Nanobody swaps against the bacterial toxin RelE

RelE is the toxin of a bacterial toxin-antitoxin system, or addiction module. The site considered here was largely helical, covering parts of its Pro7 to Asp19 and Arg84 to Leu96 stretches, along with a strand from Leu78 to Pro81.

Target sequence: MEFIETPTFTRLILELLTDDEYRELQNLLIEDPERGEIIKGGGGIRKVRYALPGRGKSGGIRVIYYLVAKESQILMLLAYPKSRKDNLTDRETAILRSIVKEL

Starting nanobody: EVQLQESGGGLVQAGGSLRLSCAASGSLSDVSSFGWYRQAPGKQREVVAVIKSDGIARYVDSVKGRFTISRDNAKNTVYLQMNSLKPEDTAVYYCNVLRWLDGLDMEWGKGTLVTVSS

Predicted structure:
Amino acid sequence: MEFIETPTFTRLILELLTDDEYRELQNLLIEDPERGEIIKGGGGIRKVRYALPGRGKSGGIRVIYYLVAKESQILMLLAYPKSRKDNLTDRETAILRSIVKEL
Amino acid sequence: EVQLQESGGGLVQAGGSLRLSCAASGSLSDVSSFGWYRQAPGKQREVVAVIKSDGIARYVDSVKGRFTISRDNAKNTVYLQMNSLKPEDTAVYYCNVLRWLDGLDMEWGKGTLVTVSS
Repeated sequence: MEFIETPTFTRLILELLTDDEYRELQNLLIEDPERGEIIKGGGGIRKVRYALPGRGKSGGIRVIYYLVAKESQILMLLAYPKSRKDNLTDRETAILRSIVKEL
Repeated sequence: EVQLQESGGGLVQAGGSLRLSCAASGSLSDVSSFGWYRQAPGKQREVVAVIKSDGIARYVDSVKGRFTISRDNAKNTVYLQMNSLKPEDTAVYYCNVLRWLDGLDMEWGKGTLVTVSS
């Protein structure tokens, strides 16, 4: 399984997780690439919650990704703390849909 | 909108040091963090270091212990101190700002070239 990261994602994940925590998230997606729920109107993008043991609920993040099952690739698009943002707006969803359609 | 100007790039021998500067002006009130990225020829732009508004800095593994990001709030300037430079650090270095989830596009500077010779 290959992980492909957008420049926005690499920035956000560096701010949000340690390297070990990110590796754990990647392992969860390797075990079950369809773990995240499909975002309506997103053209197949998924949202998965990653909760950190010992950080409580305020330490949780949400990760937006796209599974390219035919190529065994996961495109990592966006990450954000749960405390900052509950759901993507329709505009944000449309932007992410346009990115994955170019694949 | 934010204007960003990088400076301080140049040619340096392996093992040497450079300090990059990024002067920021314009609407800075909702900037959540500053970052440095680099792009080597034929490669994708990659994050190097970020500094959050609270002063907490994060680095990718390839530069930990060699590079230091810092911020001078009075001058609205962000620095990247690069020590123990290697030829693989050769790239155009870009600074940027991240606004508080204001879309997927980041605001970028024009870049400054760093060349590390062996």

All structures and binding effects described here were predicted by computation, not measured in a laboratory. Residues are numbered sequentially along each chain, not by an antibody scheme. Each trial was compared with the parent sequence, meaning the best design up to that point.

The first trial put arginine in place of the binder's Asp102, in CDR3. The starting nanobody had no reliable placement on RelE, so its residues had no assignable contacts. The variant ranked worse. It also failed to settle on the target, leaving the cause unknown.

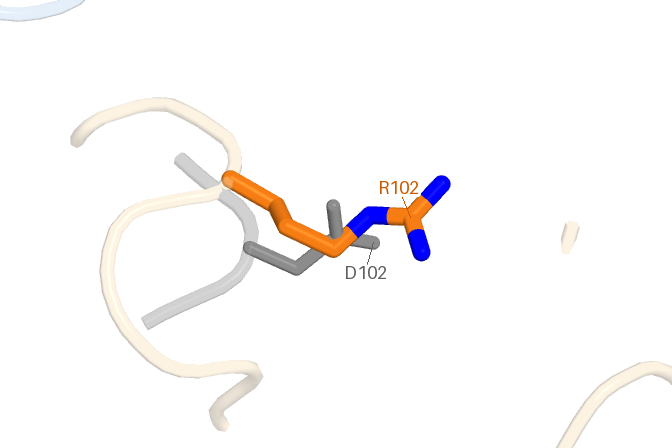
Arginine in place of Asp102, with no target residue near enough to draw; close-ups show the old side chain in gray, the new in orange and target residues in blue. In every panel, a dashed line is a polar contact in that particular model; the text goes by what most predictions agree on, which may be fewer bonds.

Serine in place of the binder's Asn96 shortened a polar side chain at the base of CDR3. Computed binding went down. With both poses uncertain, no contact could explain it.

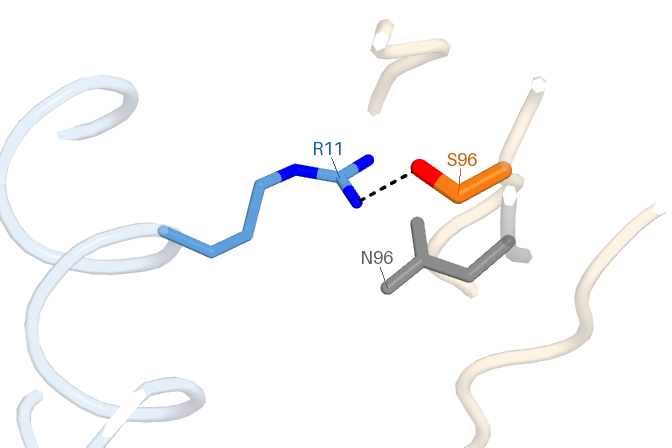
Serine in place of Asn96, with the target's Arg11.

Aspartate in place of the binder's Leu98 gave CDR3 a charge where it had been hydrophobic. This ranked worse, and the nanobody's position remained unresolved.

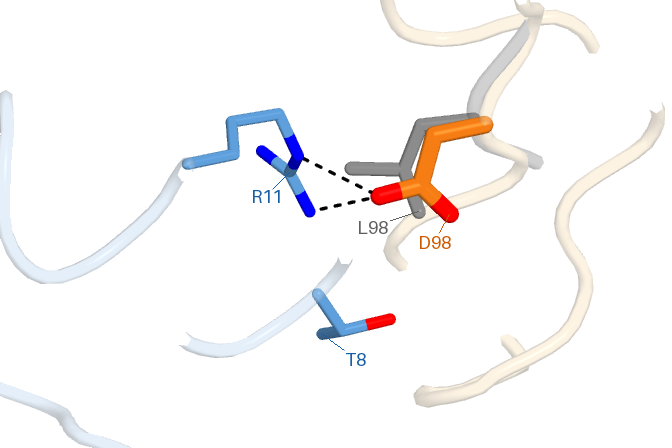
Aspartate in place of Leu98, with the target's Thr8 and Arg11 and the old binder laid onto the new pose.

In CDR2, leucine in place of the binder's Val50 added a little bulk. Computed binding fell, again without a trustworthy structure to interpret.

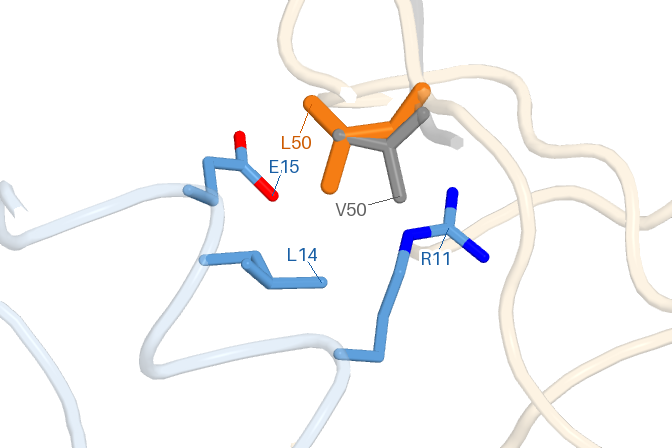
Leucine in place of Val50, with the target's Arg11, Leu14 and Glu15.

Leucine in place of the binder's Tyr59 removed an aromatic ring from CDR2. The result ranked worse, and no dependable pose emerged.

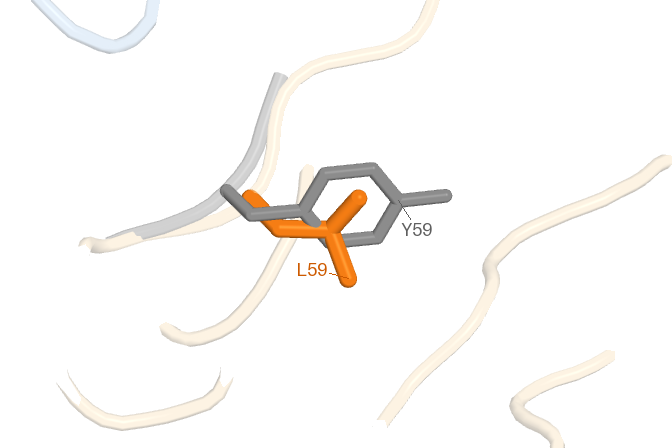
Leucine in place of Tyr59, with the old binder laid onto the new pose and no target residue near enough to draw.

Aspartate in place of the binder's Leu101 made another hydrophobic CDR3 position acidic. The design ranked better and became the parent sequence. It now had a defined pose, with a backbone hydrogen bond between Asp101 and the target's Lys85. A small acid may suit the positive surroundings of RelE's Arg84 and Lys85, although no salt bridge appeared.

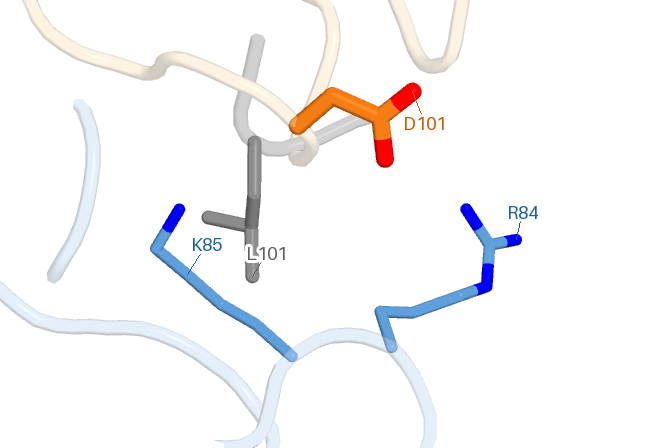
Aspartate in place of Leu101, with the target's Arg84 and Lys85 and the old binder laid onto the new pose.

Next came aspartate in place of the binder's Gly35, a CDR1 residue that only grazed the target's Arg11. Computed binding dropped sharply. The pose became unreliable, suggesting too little room for aspartate despite the opposite charge nearby.

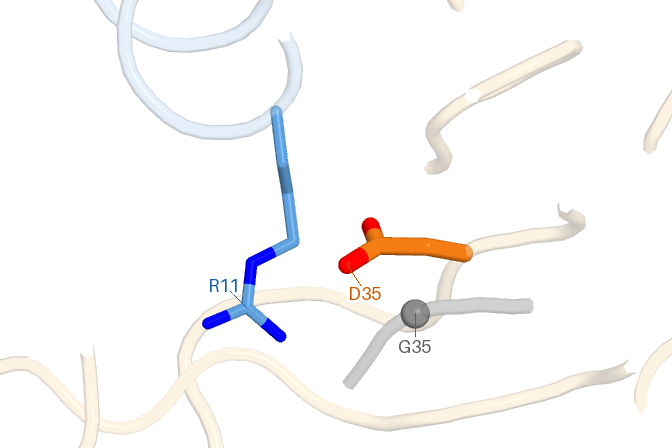
Aspartate in place of Gly35, with the target's Arg11.

Phenylalanine in place of the binder's Trp100 shrank a CDR3 ring that lay against the target's Leu12, Glu15, Leu16, Tyr80, Pro81 and Arg84. The variant ranked far worse. Its placement was no longer clear, perhaps because tryptophan's broader ring was needed to span the helix and strand.

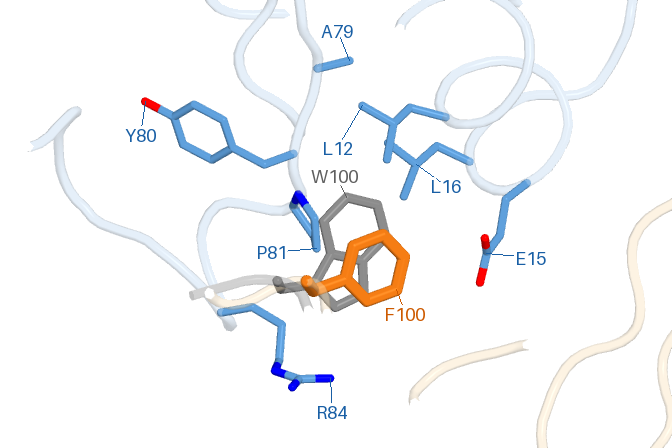
Phenylalanine in place of Trp100, with target residues including Leu12, Leu16, Tyr80 and Arg84.

Tryptophan in place of the binder's Asp105 enlarged a CDR3 residue that rested against the target's Arg91. Computed binding went down. No firm pose remained, possibly because the large ring crowded this spot.

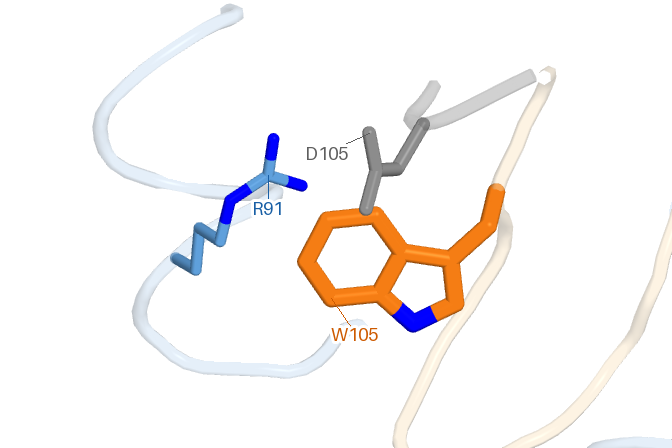
Tryptophan in place of Asp105, with the target's Arg91 and the variant laid onto the earlier design's pose.

Tryptophan in place of the binder's Asp101 changed the residue with the backbone hydrogen bond to the target's Lys85. It ranked far worse. As with leucine there, the complex was ill defined, so this position seemed to disfavor large hydrophobic side chains.

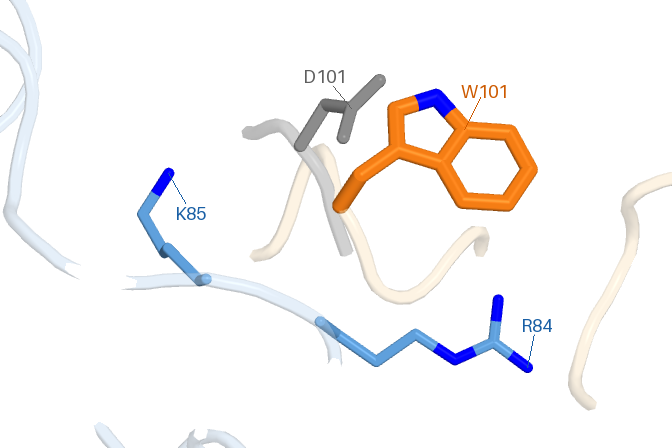
Tryptophan in place of Asp101, with the target's Arg84 and Lys85.

Threonine in place of the binder's Lys52 shortened a CDR2 side chain lying against the target's Glu15. Computed binding hardly changed, and lysine was kept. Threonine only brushed Glu15. The binder's Ser32 moved its hydrogen bond from RelE's Arg84 to Glu15, its Tyr37 gained one to Arg11, and its Lys64 formed a salt bridge with Asp19. Meanwhile its Trp100 lost touch with the target's Leu16, and its Asp101 lost the bond to Lys85. These shifts may have cancelled out.

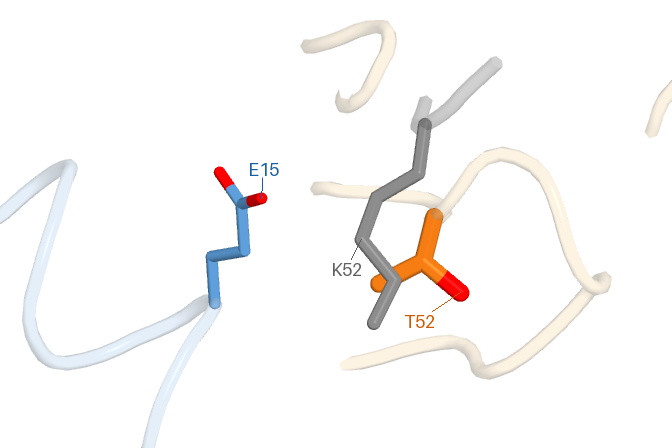
Threonine in place of Lys52, with the target's Glu15.

Threonine in place of the binder's Asp105 removed the charge beside the target's Arg91. The variant ranked about the same, so aspartate stayed. Threonine made no lasting contact. The binder's Ser32 and Tyr37 shifted as in the preceding trial and its Arg58 reached RelE's Thr18, while its Leu98 and Trp100 lost the target's Leu12 and Leu16, respectively. In this parent sequence, size at position 105 apparently mattered more than charge.

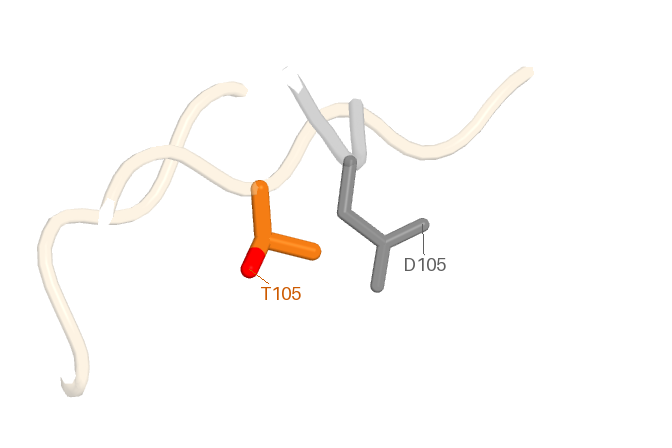
Threonine in place of Asp105, with the old binder laid onto the new pose and no target residue near enough to draw.

Phenylalanine in place of the binder's Val50 enlarged a side chain nestled against the target's Arg11, Leu14 and Glu15. Computed binding declined. The pose lost its definition, which together with the leucine result suggested a tight space against the helix.

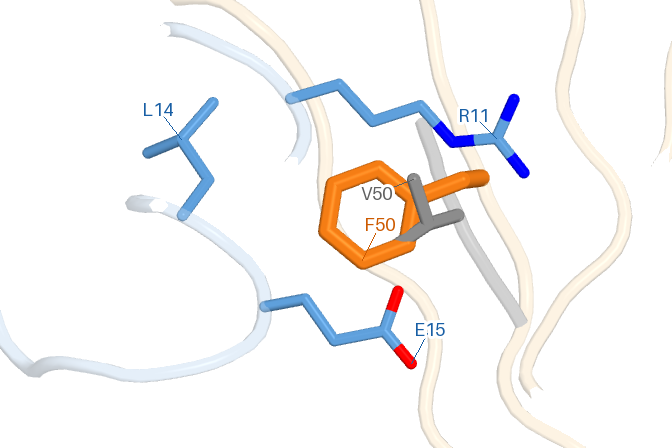
Phenylalanine in place of Val50, with the target's Arg11, Leu14 and Glu15.

Proline in place of the binder's Gly103 altered a CDR3 residue that had a backbone hydrogen bond to the target's Glu92. Computed binding went up, and this became the parent sequence. The hydrogen bond gave way to contacts with RelE's Leu12, Leu78 and Lys85. The proline ring probably covered hydrophobic surface that glycine could not, and may have stiffened the loop.

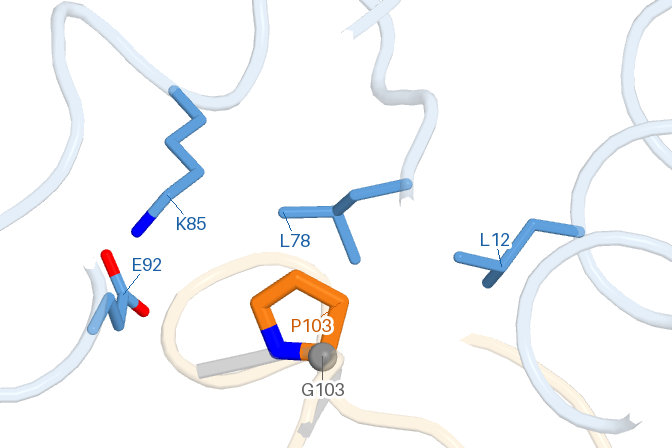
Proline in place of Gly103, with the target's Leu12, Leu78, Lys85 and Glu92.

Arginine in place of the binder's Asp102 was then tried in this new setting, where the aspartate formed a salt bridge with the target's Arg91 but sat near the like-charged Glu92. The design ranked far better and was carried forward. Arg102 made only glancing contact with RelE's Lys85 and Glu92, while the binder's Asp105 took over the salt bridge to Arg91. The swap likely relieved repulsion without sacrificing that pairing. Since it had ranked worse in the starting nanobody, its benefit seemed to depend on Asp101, Pro103 or both.

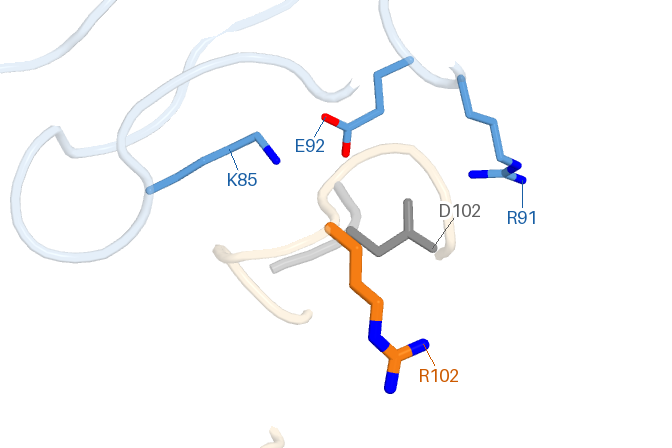
Arginine in place of Asp102, with the target's Lys85, Arg91 and Glu92.

Tyrosine in place of the binder's Arg58 changed a CDR2 residue that lay against the target's Leu14 and hydrogen-bonded to the backbone of Leu14 and Leu17. This ranked worse. Tyrosine touched RelE's Leu14 and Glu15 but made neither bond. The binder's Tyr37 gained a hydrogen bond to the target's Arg11, while its Val50 lost contact with Leu14 and its Lys52 with Glu15. Arginine was probably better able to satisfy exposed carbonyls at the helix end.

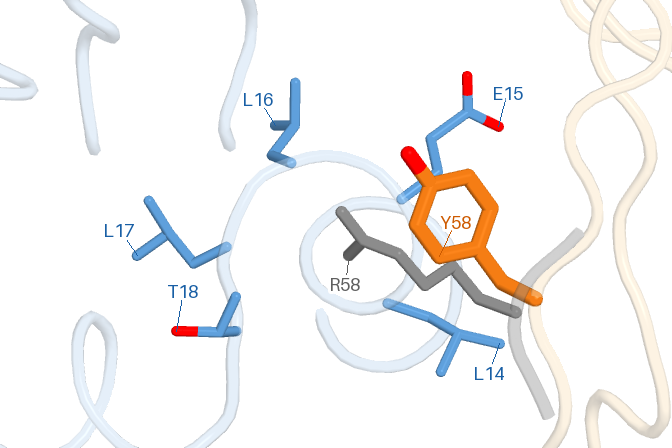
Tyrosine in place of Arg58, with the target's Leu14 through Thr18.

The best design overall carried Asp101, Arg102 and Pro103. It ranked far better than the start and had a confidently predicted interface.

Final nanobody: EVQLQESGGGLVQAGGSLRLSCAASGSLSDVSSFGWYRQAPGKQREVVAVIKSDGIARYVDSVKGRFTISRDNAKNTVYLQMNSLKPEDTAVYYCNVLRWDRPLDMEWGKGTLVTVSS

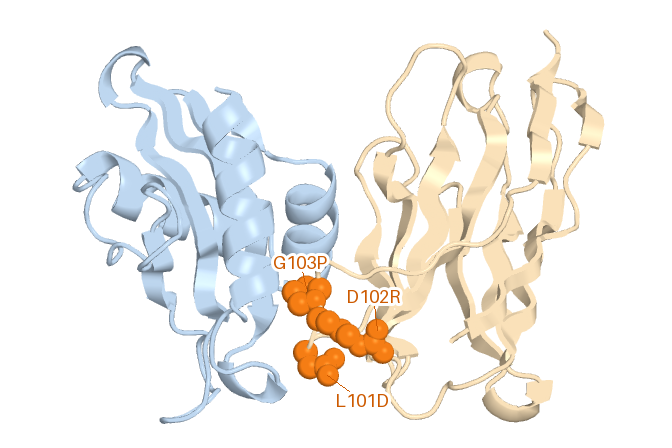
The whole final complex, with the target in pale blue, the binder in pale orange and side chains that differ from the start as orange spheres.

Against this target, the predictions favored a CDR3 that covered the hydrophobic surface around RelE's Leu12 and Leu78, with a broad tryptophan at binder position 100 and a compact proline at 103. The binder's Leu98, Leu104 and Met106 extended that cover, though the latter two were never varied. Around it, the favored charges were aspartate at 101 beside the target's Lys85 and, once Asp101 and Pro103 were present, arginine at 102 near Glu92, leaving the binder's Asp105 to pair with Arg91.

Along RelE's first helix, the predictions favored glycine at binder position 35, valine at 50 and a hydrogen-bonding arginine at 58, while 52 tolerated lysine or threonine. They disfavored added bulk at binder positions 35, 50 and 105, large hydrophobic residues at 101, a smaller ring at 100, and an acid at 102 once the loop lay beside the target's Glu92.